# Mutating a nanobody against a HipA N-terminal domain

The target is a HipA N-terminal domain-containing protein from Burkholderiaceae.

Target sequence: MAERVLVASINGAPVGELHEASDAWSFRYDAAWLGDPHAFALSPALPLQPGALADGSTLRPVQWYFDNLLPEDGQRALLARDASIRNEADAFALLAHYGAESAGSLTLLPPGRGPATA

Starting nanobody, numbered sequentially along the chain: QVQLVETGGGLVQAGGSLRLSCAASGRTISGYNIAWFRQAPGTEREFVALINRRGHTGYADSVKGRFVISRDNDKNMAYLQMNSLKSEDTAIYYCGAIREIPYDPEELLRNIDYWGQGTQVTVSS

All structures and effects described here are a model's predictions, and none has been measured.

## Y to E at position 103

What happens when a CDR3 tyrosine becomes glutamate?

Result: The variant ranks far lower than the parent sequence, here the starting nanobody. Y103 lies against target A45, P47, L53 and P61 and hydrogen-bonds to the backbone of target A54. With glutamate, the model finds no reliable pose. A charge probably suits this nonpolar patch poorly.

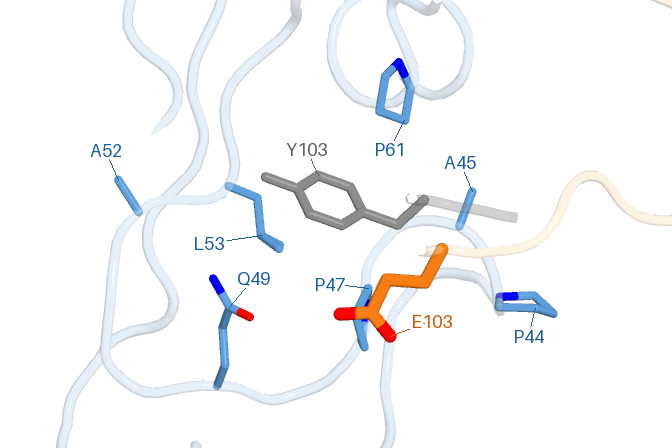
Y to E at position 103, overlaid on the parent pose near target P47, L53 and P61, with the old side chain gray, the new one orange and target residues blue. In every panel, a dashed line is a polar contact in that particular model; the discussion ignores those that don't recur across predictions.

## G to E at position 58

How does glutamate fare in place of a CDR2 glycine?

Result: It comes out far behind in the prediction. G58 only grazes target T58 and W64, and the variant has no convincing placement. There may be no room for a side chain.

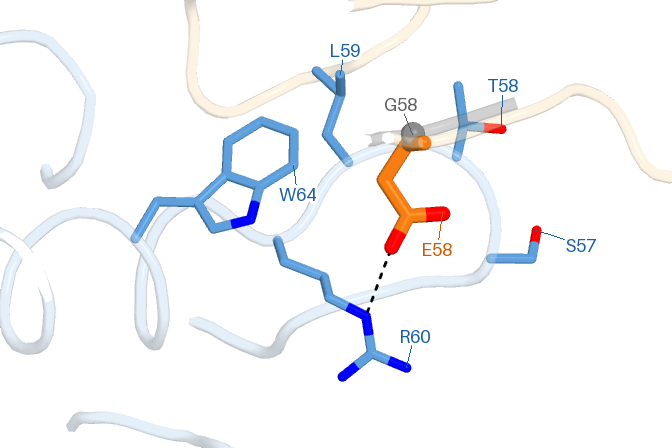
G to E at position 58, near target T58, R60 and W64.

## N to T at position 52 and Y to R at position 103

What does changing CDR2 and CDR3 together do?

Result: The pair is predicted to bind much more weakly. In the parent, N52 skims target W64 and Y103 covers the nonpolar patch. The variant yields no dependable pose, and this comparison cannot separate the two mutations.

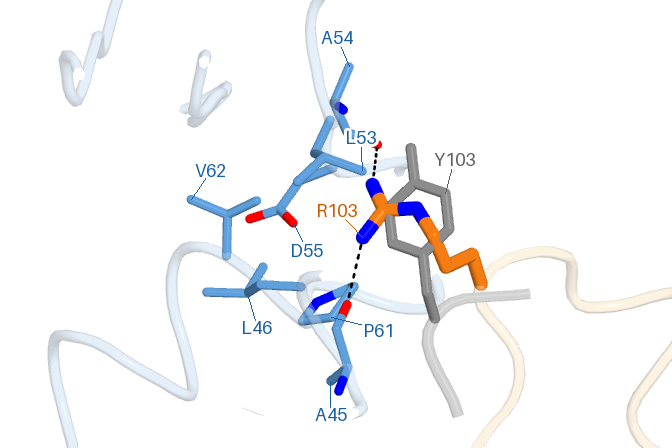
Y to R at position 103, near target A45, L53 and P61.

## G to L at position 58

What about an uncharged side chain here?

Result: Leucine ranks far lower. The model again cannot place the nanobody with confidence. Since leucine and glutamate fare alike beside target T58 and W64, bulk seems a likelier cause than charge.

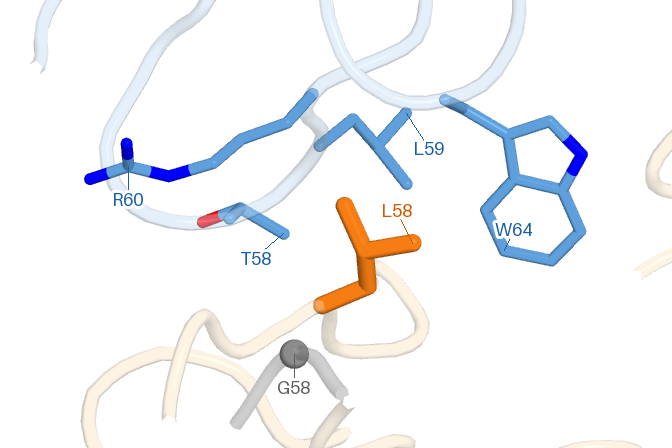
G to L at position 58, near target T58 and W64.

## N to T at position 52

What does this CDR2 mutation do alone?

Result: The variant is predicted to bind more tightly and becomes the parent sequence. Threonine rests against target W64, which asparagine only brushed, and its methyl group plausibly suits the aromatic ring. The gain comes despite binder R54 losing a hydrogen bond to target N68. It also points to R103 as the problem in the earlier pair.

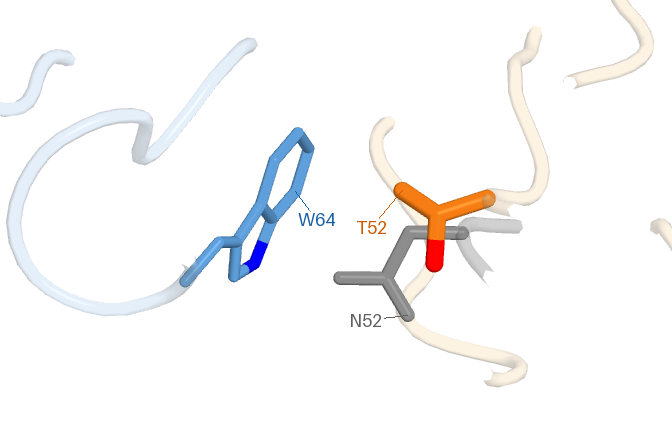
N to T at position 52, beside target W64.

## D to T at position 104 and P to V at position 105

How do these neighboring CDR3 mutations fare?

Result: They come out ahead, and both are carried forward. D104 had no lasting contact, while T104 lightly touches target L59. V105 leans on that leucine as proline did. Binder I101 gains a backbone-to-backbone hydrogen bond with target A45, although Y103 loses its contact with that alanine. The loop may settle differently, but neither mutation can be credited alone.

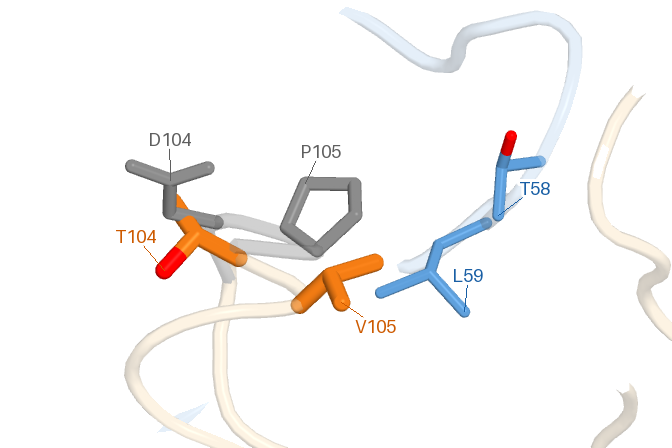
D to T at position 104 and P to V at position 105, near target T58 and L59.

## Y to R at position 103

What does arginine do as a single mutation?

Result: It is predicted to bind far more weakly. R103 touches target A45 and P47 and hydrogen-bonds to the A45 backbone, but gives up tyrosine's contacts with target L53, A54 and P61. Binder I101 also loses its backbone bond to target A45. A flexible, charged chain seems a poor substitute for the ring.

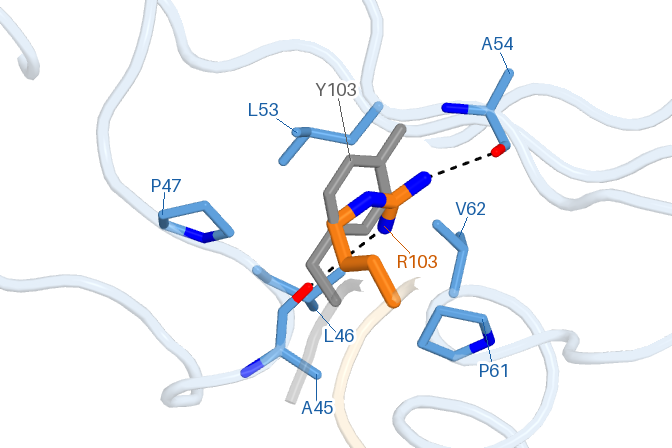
Y to R at position 103, among target A45, P47, L53 and P61.

## P to Y at position 102

What if a CDR3 proline becomes aromatic?

Result: The variant ranks higher and is the new parent sequence. P102 only skimmed target P44, A45, L59 and P61, whereas tyrosine sits against P44. Aromatic rings often pair well with proline, which may help here. Binder I101 also gains contact with target A45, and the backbone of binder Y59 forms hydrogen bonds with target T58.

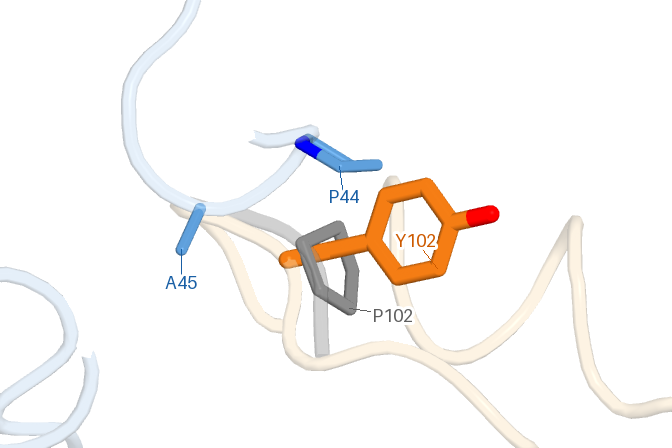
P to Y at position 102, beside target P44 and A45.

## I to L at position 101

Does side-chain branching matter at this CDR3 position?

Result: The two rank about level, so the parent stays. Leucine keeps the backbone bond to target A45 but loses isoleucine's packing against target A45, P61 and W64. The contacts do not explain why this costs so little.

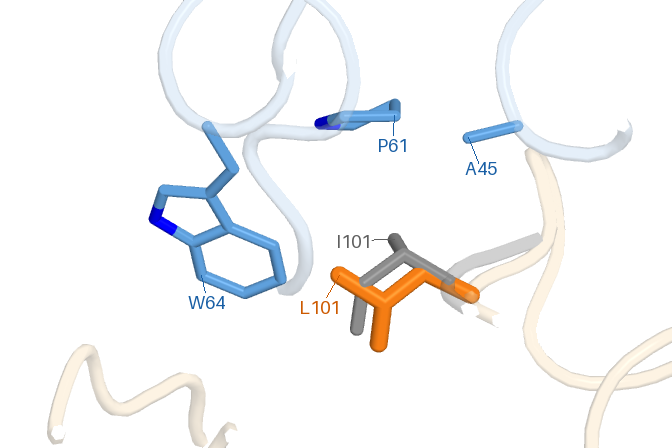
I to L at position 101, near target A45, P61 and W64.

## L to E at position 50

What happens when a CDR2 leucine becomes acidic?

Result: The variant falls far behind in the prediction. L50 presses against target W64, and with glutamate no reliable pose emerges. Burying a carboxylate against tryptophan probably sacrifices both hydration and a hydrophobic contact.

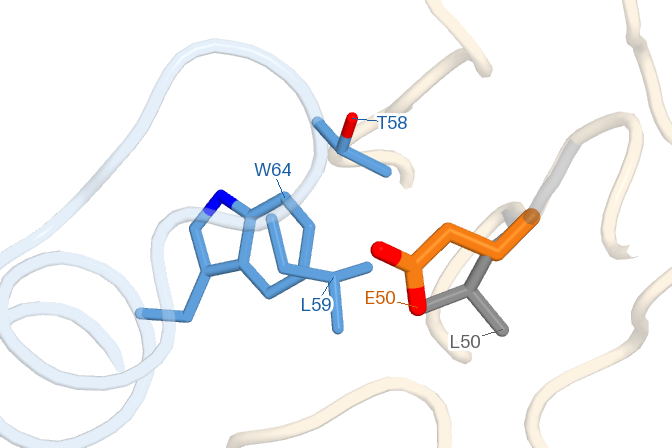
L to E at position 50, overlaid on the parent pose near target T58, L59 and W64.

## G to T at position 31

What does adding a side chain in CDR1 do?

Result: Predicted binding is essentially unchanged, and the parent is kept. Neither glycine nor threonine makes lasting contact with the target, which likely explains the tie.

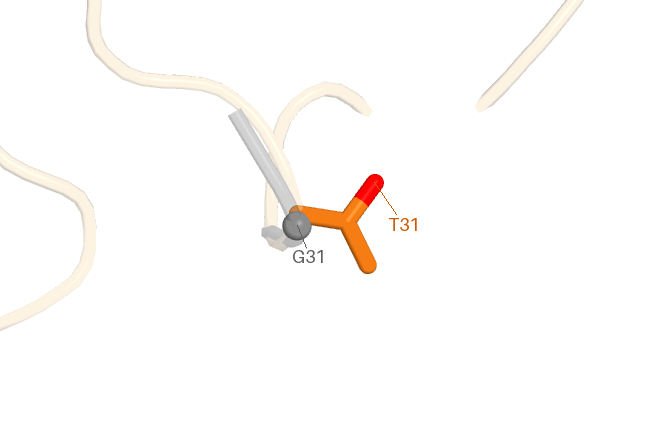
G to T at position 31, with no target residue close enough to draw.

## R to N at position 54

How does a shorter, neutral residue fare at this CDR2 position?

Result: It is predicted to bind more weakly. R54 forms a salt bridge with target E72 and hydrogen-bonds to the backbone of target N68 and L70. Asparagine touches and hydrogen-bonds to N68 only. Arginine's reach and charge appear to outweigh any repulsion from nearby target R76.

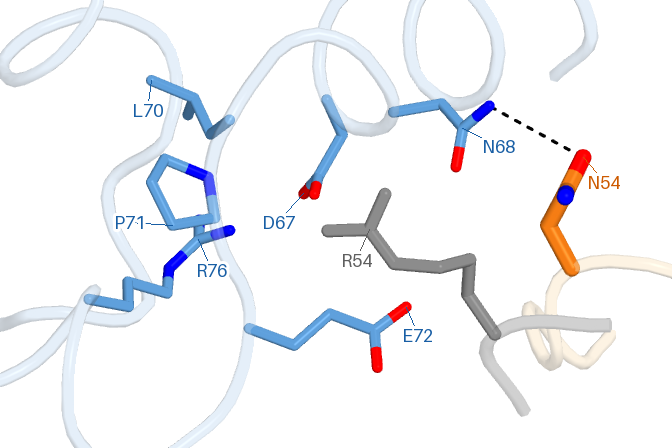
R to N at position 54, near target N68, L70, E72 and R76.

## I to L at position 101 and L to I at position 108

What if these two CDR3 residues trade identities?

Result: The variant ranks about the same, and neither mutation is kept. L101 again retains only its backbone bond to target A45. I108 reaches target L59, where the parent's L108 has no stable contact, but this brings no clear gain.

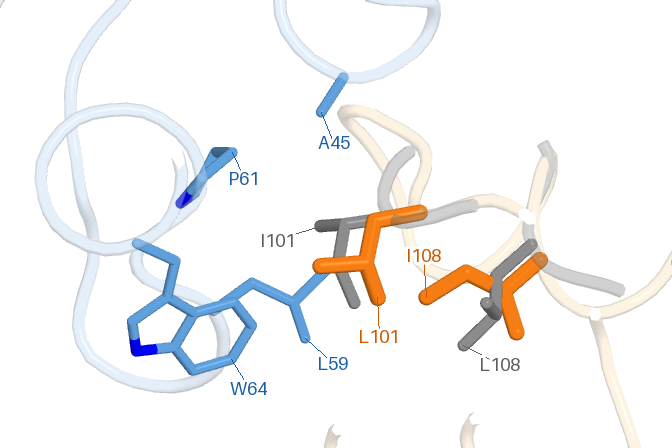
I to L at position 101 and L to I at position 108, near target A45, L59, P61 and W64.

## Y to R at position 103, alongside Y102

How does arginine fare with tyrosine as its neighbor?

Result: It ranks far lower. This time R103 keeps tyrosine's partners, target P47, L53, A54 and P61, and adds A45, while binder R54 regains its bond to target N68. However, the backbone-to-backbone bonds from binder Y59 to target T58 and binder I101 to target A45 disappear. Touching the same residues is apparently not enough when a charge replaces the ring.

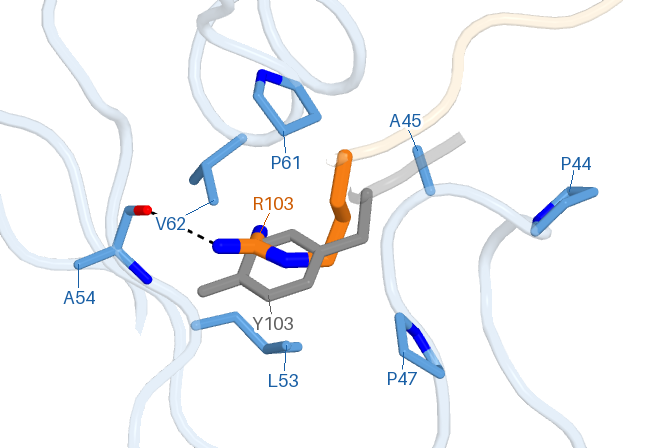
Y to R at position 103, near target A45, P47, L53, A54 and P61.

## G to R at position 58

What does a positive charge do here?

Result: The variant comes out far behind, with no trustworthy pose. Acidic, hydrophobic and basic replacements all do badly, suggesting that the spot beside target T58 and W64 needs glycine's small size or backbone freedom.

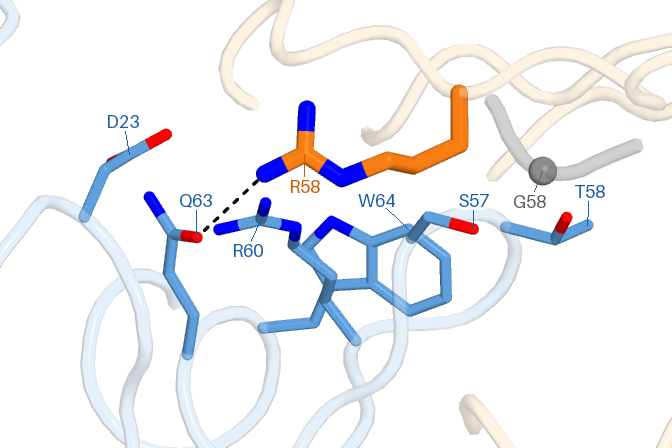
G to R at position 58, near target T58, R60 and W64.

## R to Y at position 54 and Y to M at position 102

What follows from adding a ring in CDR2 and removing one in CDR3?

Result: The pair ranks lower. Y54 touches target N68 but loses arginine's salt bridge and backbone bonds, while M102 still contacts target P44. Binder H56 gains a hydrogen bond to target N68, and binder Y59 loses its backbone pairing with target T58. Losing arginine may contribute, as with asparagine, but methionine's effect is not isolated.

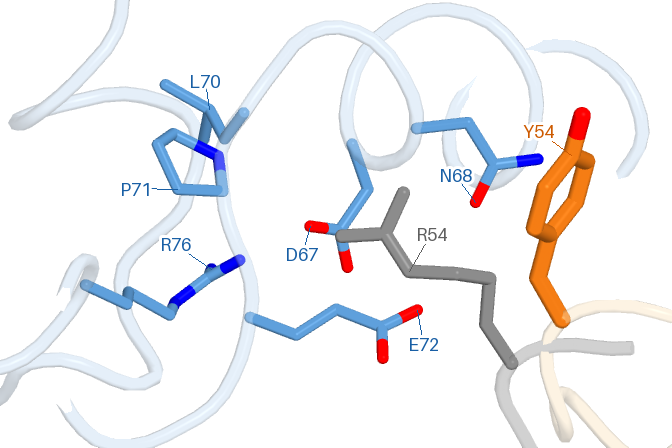
R to Y at position 54, near target N68, E72 and R76.

## R to S at position 54 and T to R at position 104

What if CDR2 gives up an arginine and CDR3 gains one?

Result: The variant is predicted to bind much more weakly. S54 merely brushes target N68 and E72, without the salt bridge or hydrogen bonds. R104 trades a light touch on target L59 for a hydrogen bond to target Q49. The drop fits the other R54 replacements, though either mutation could contribute.

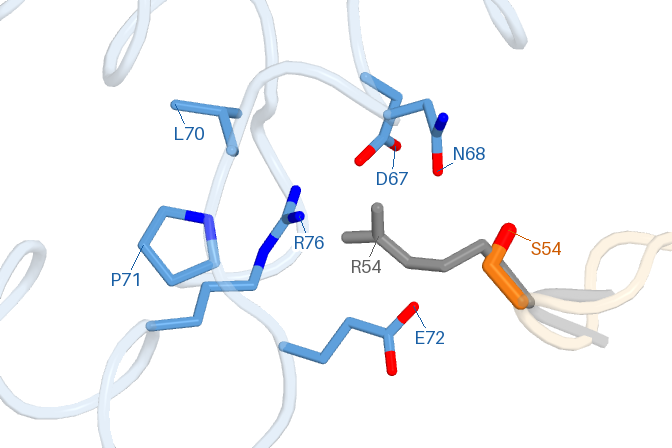
R to S at position 54, near target N68, L70 and E72.

## What this target wants from a binder

The best design carries T52, Y102, T104 and V105. It ranks far above the starting nanobody, and its interface is predicted with confidence.

Final sequence: QVQLVETGGGLVQAGGSLRLSCAASGRTISGYNIAWFRQAPGTEREFVALITRRGHTGYADSVKGRFVISRDNDKNMAYLQMNSLKSEDTAIYYCGAIREIYYTVEELLRNIDYWGQGTQVTVSS

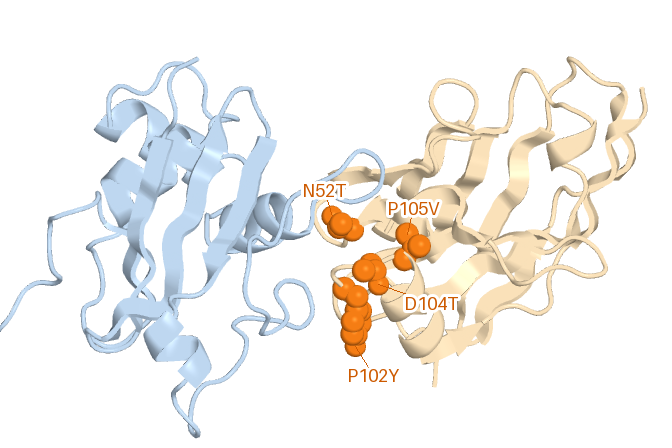
The final complex, with the target pale blue, the binder pale orange and side chains that differ from the start as orange spheres.

In CDR3, the predictions favor tyrosine at 103 on target P47, L53 and P61, and tyrosine over proline at 102 beside target P44. Isoleucine or leucine serves at 101, whose backbone bonds to target A45. T104 and V105, near target L59, are supported as a pair.

In CDR2, they favor leucine at 50 and threonine at 52 against target W64, glycine at 58, and arginine at 54 reaching target E72 and the nearby backbone. Binder F47, H56, Y59, D61, K64 and E100 also make contacts but were not varied.

The predictions argue against a charge at binder position 103, an acid at 50, bulk at 58, and replacing R54 with a neutral residue.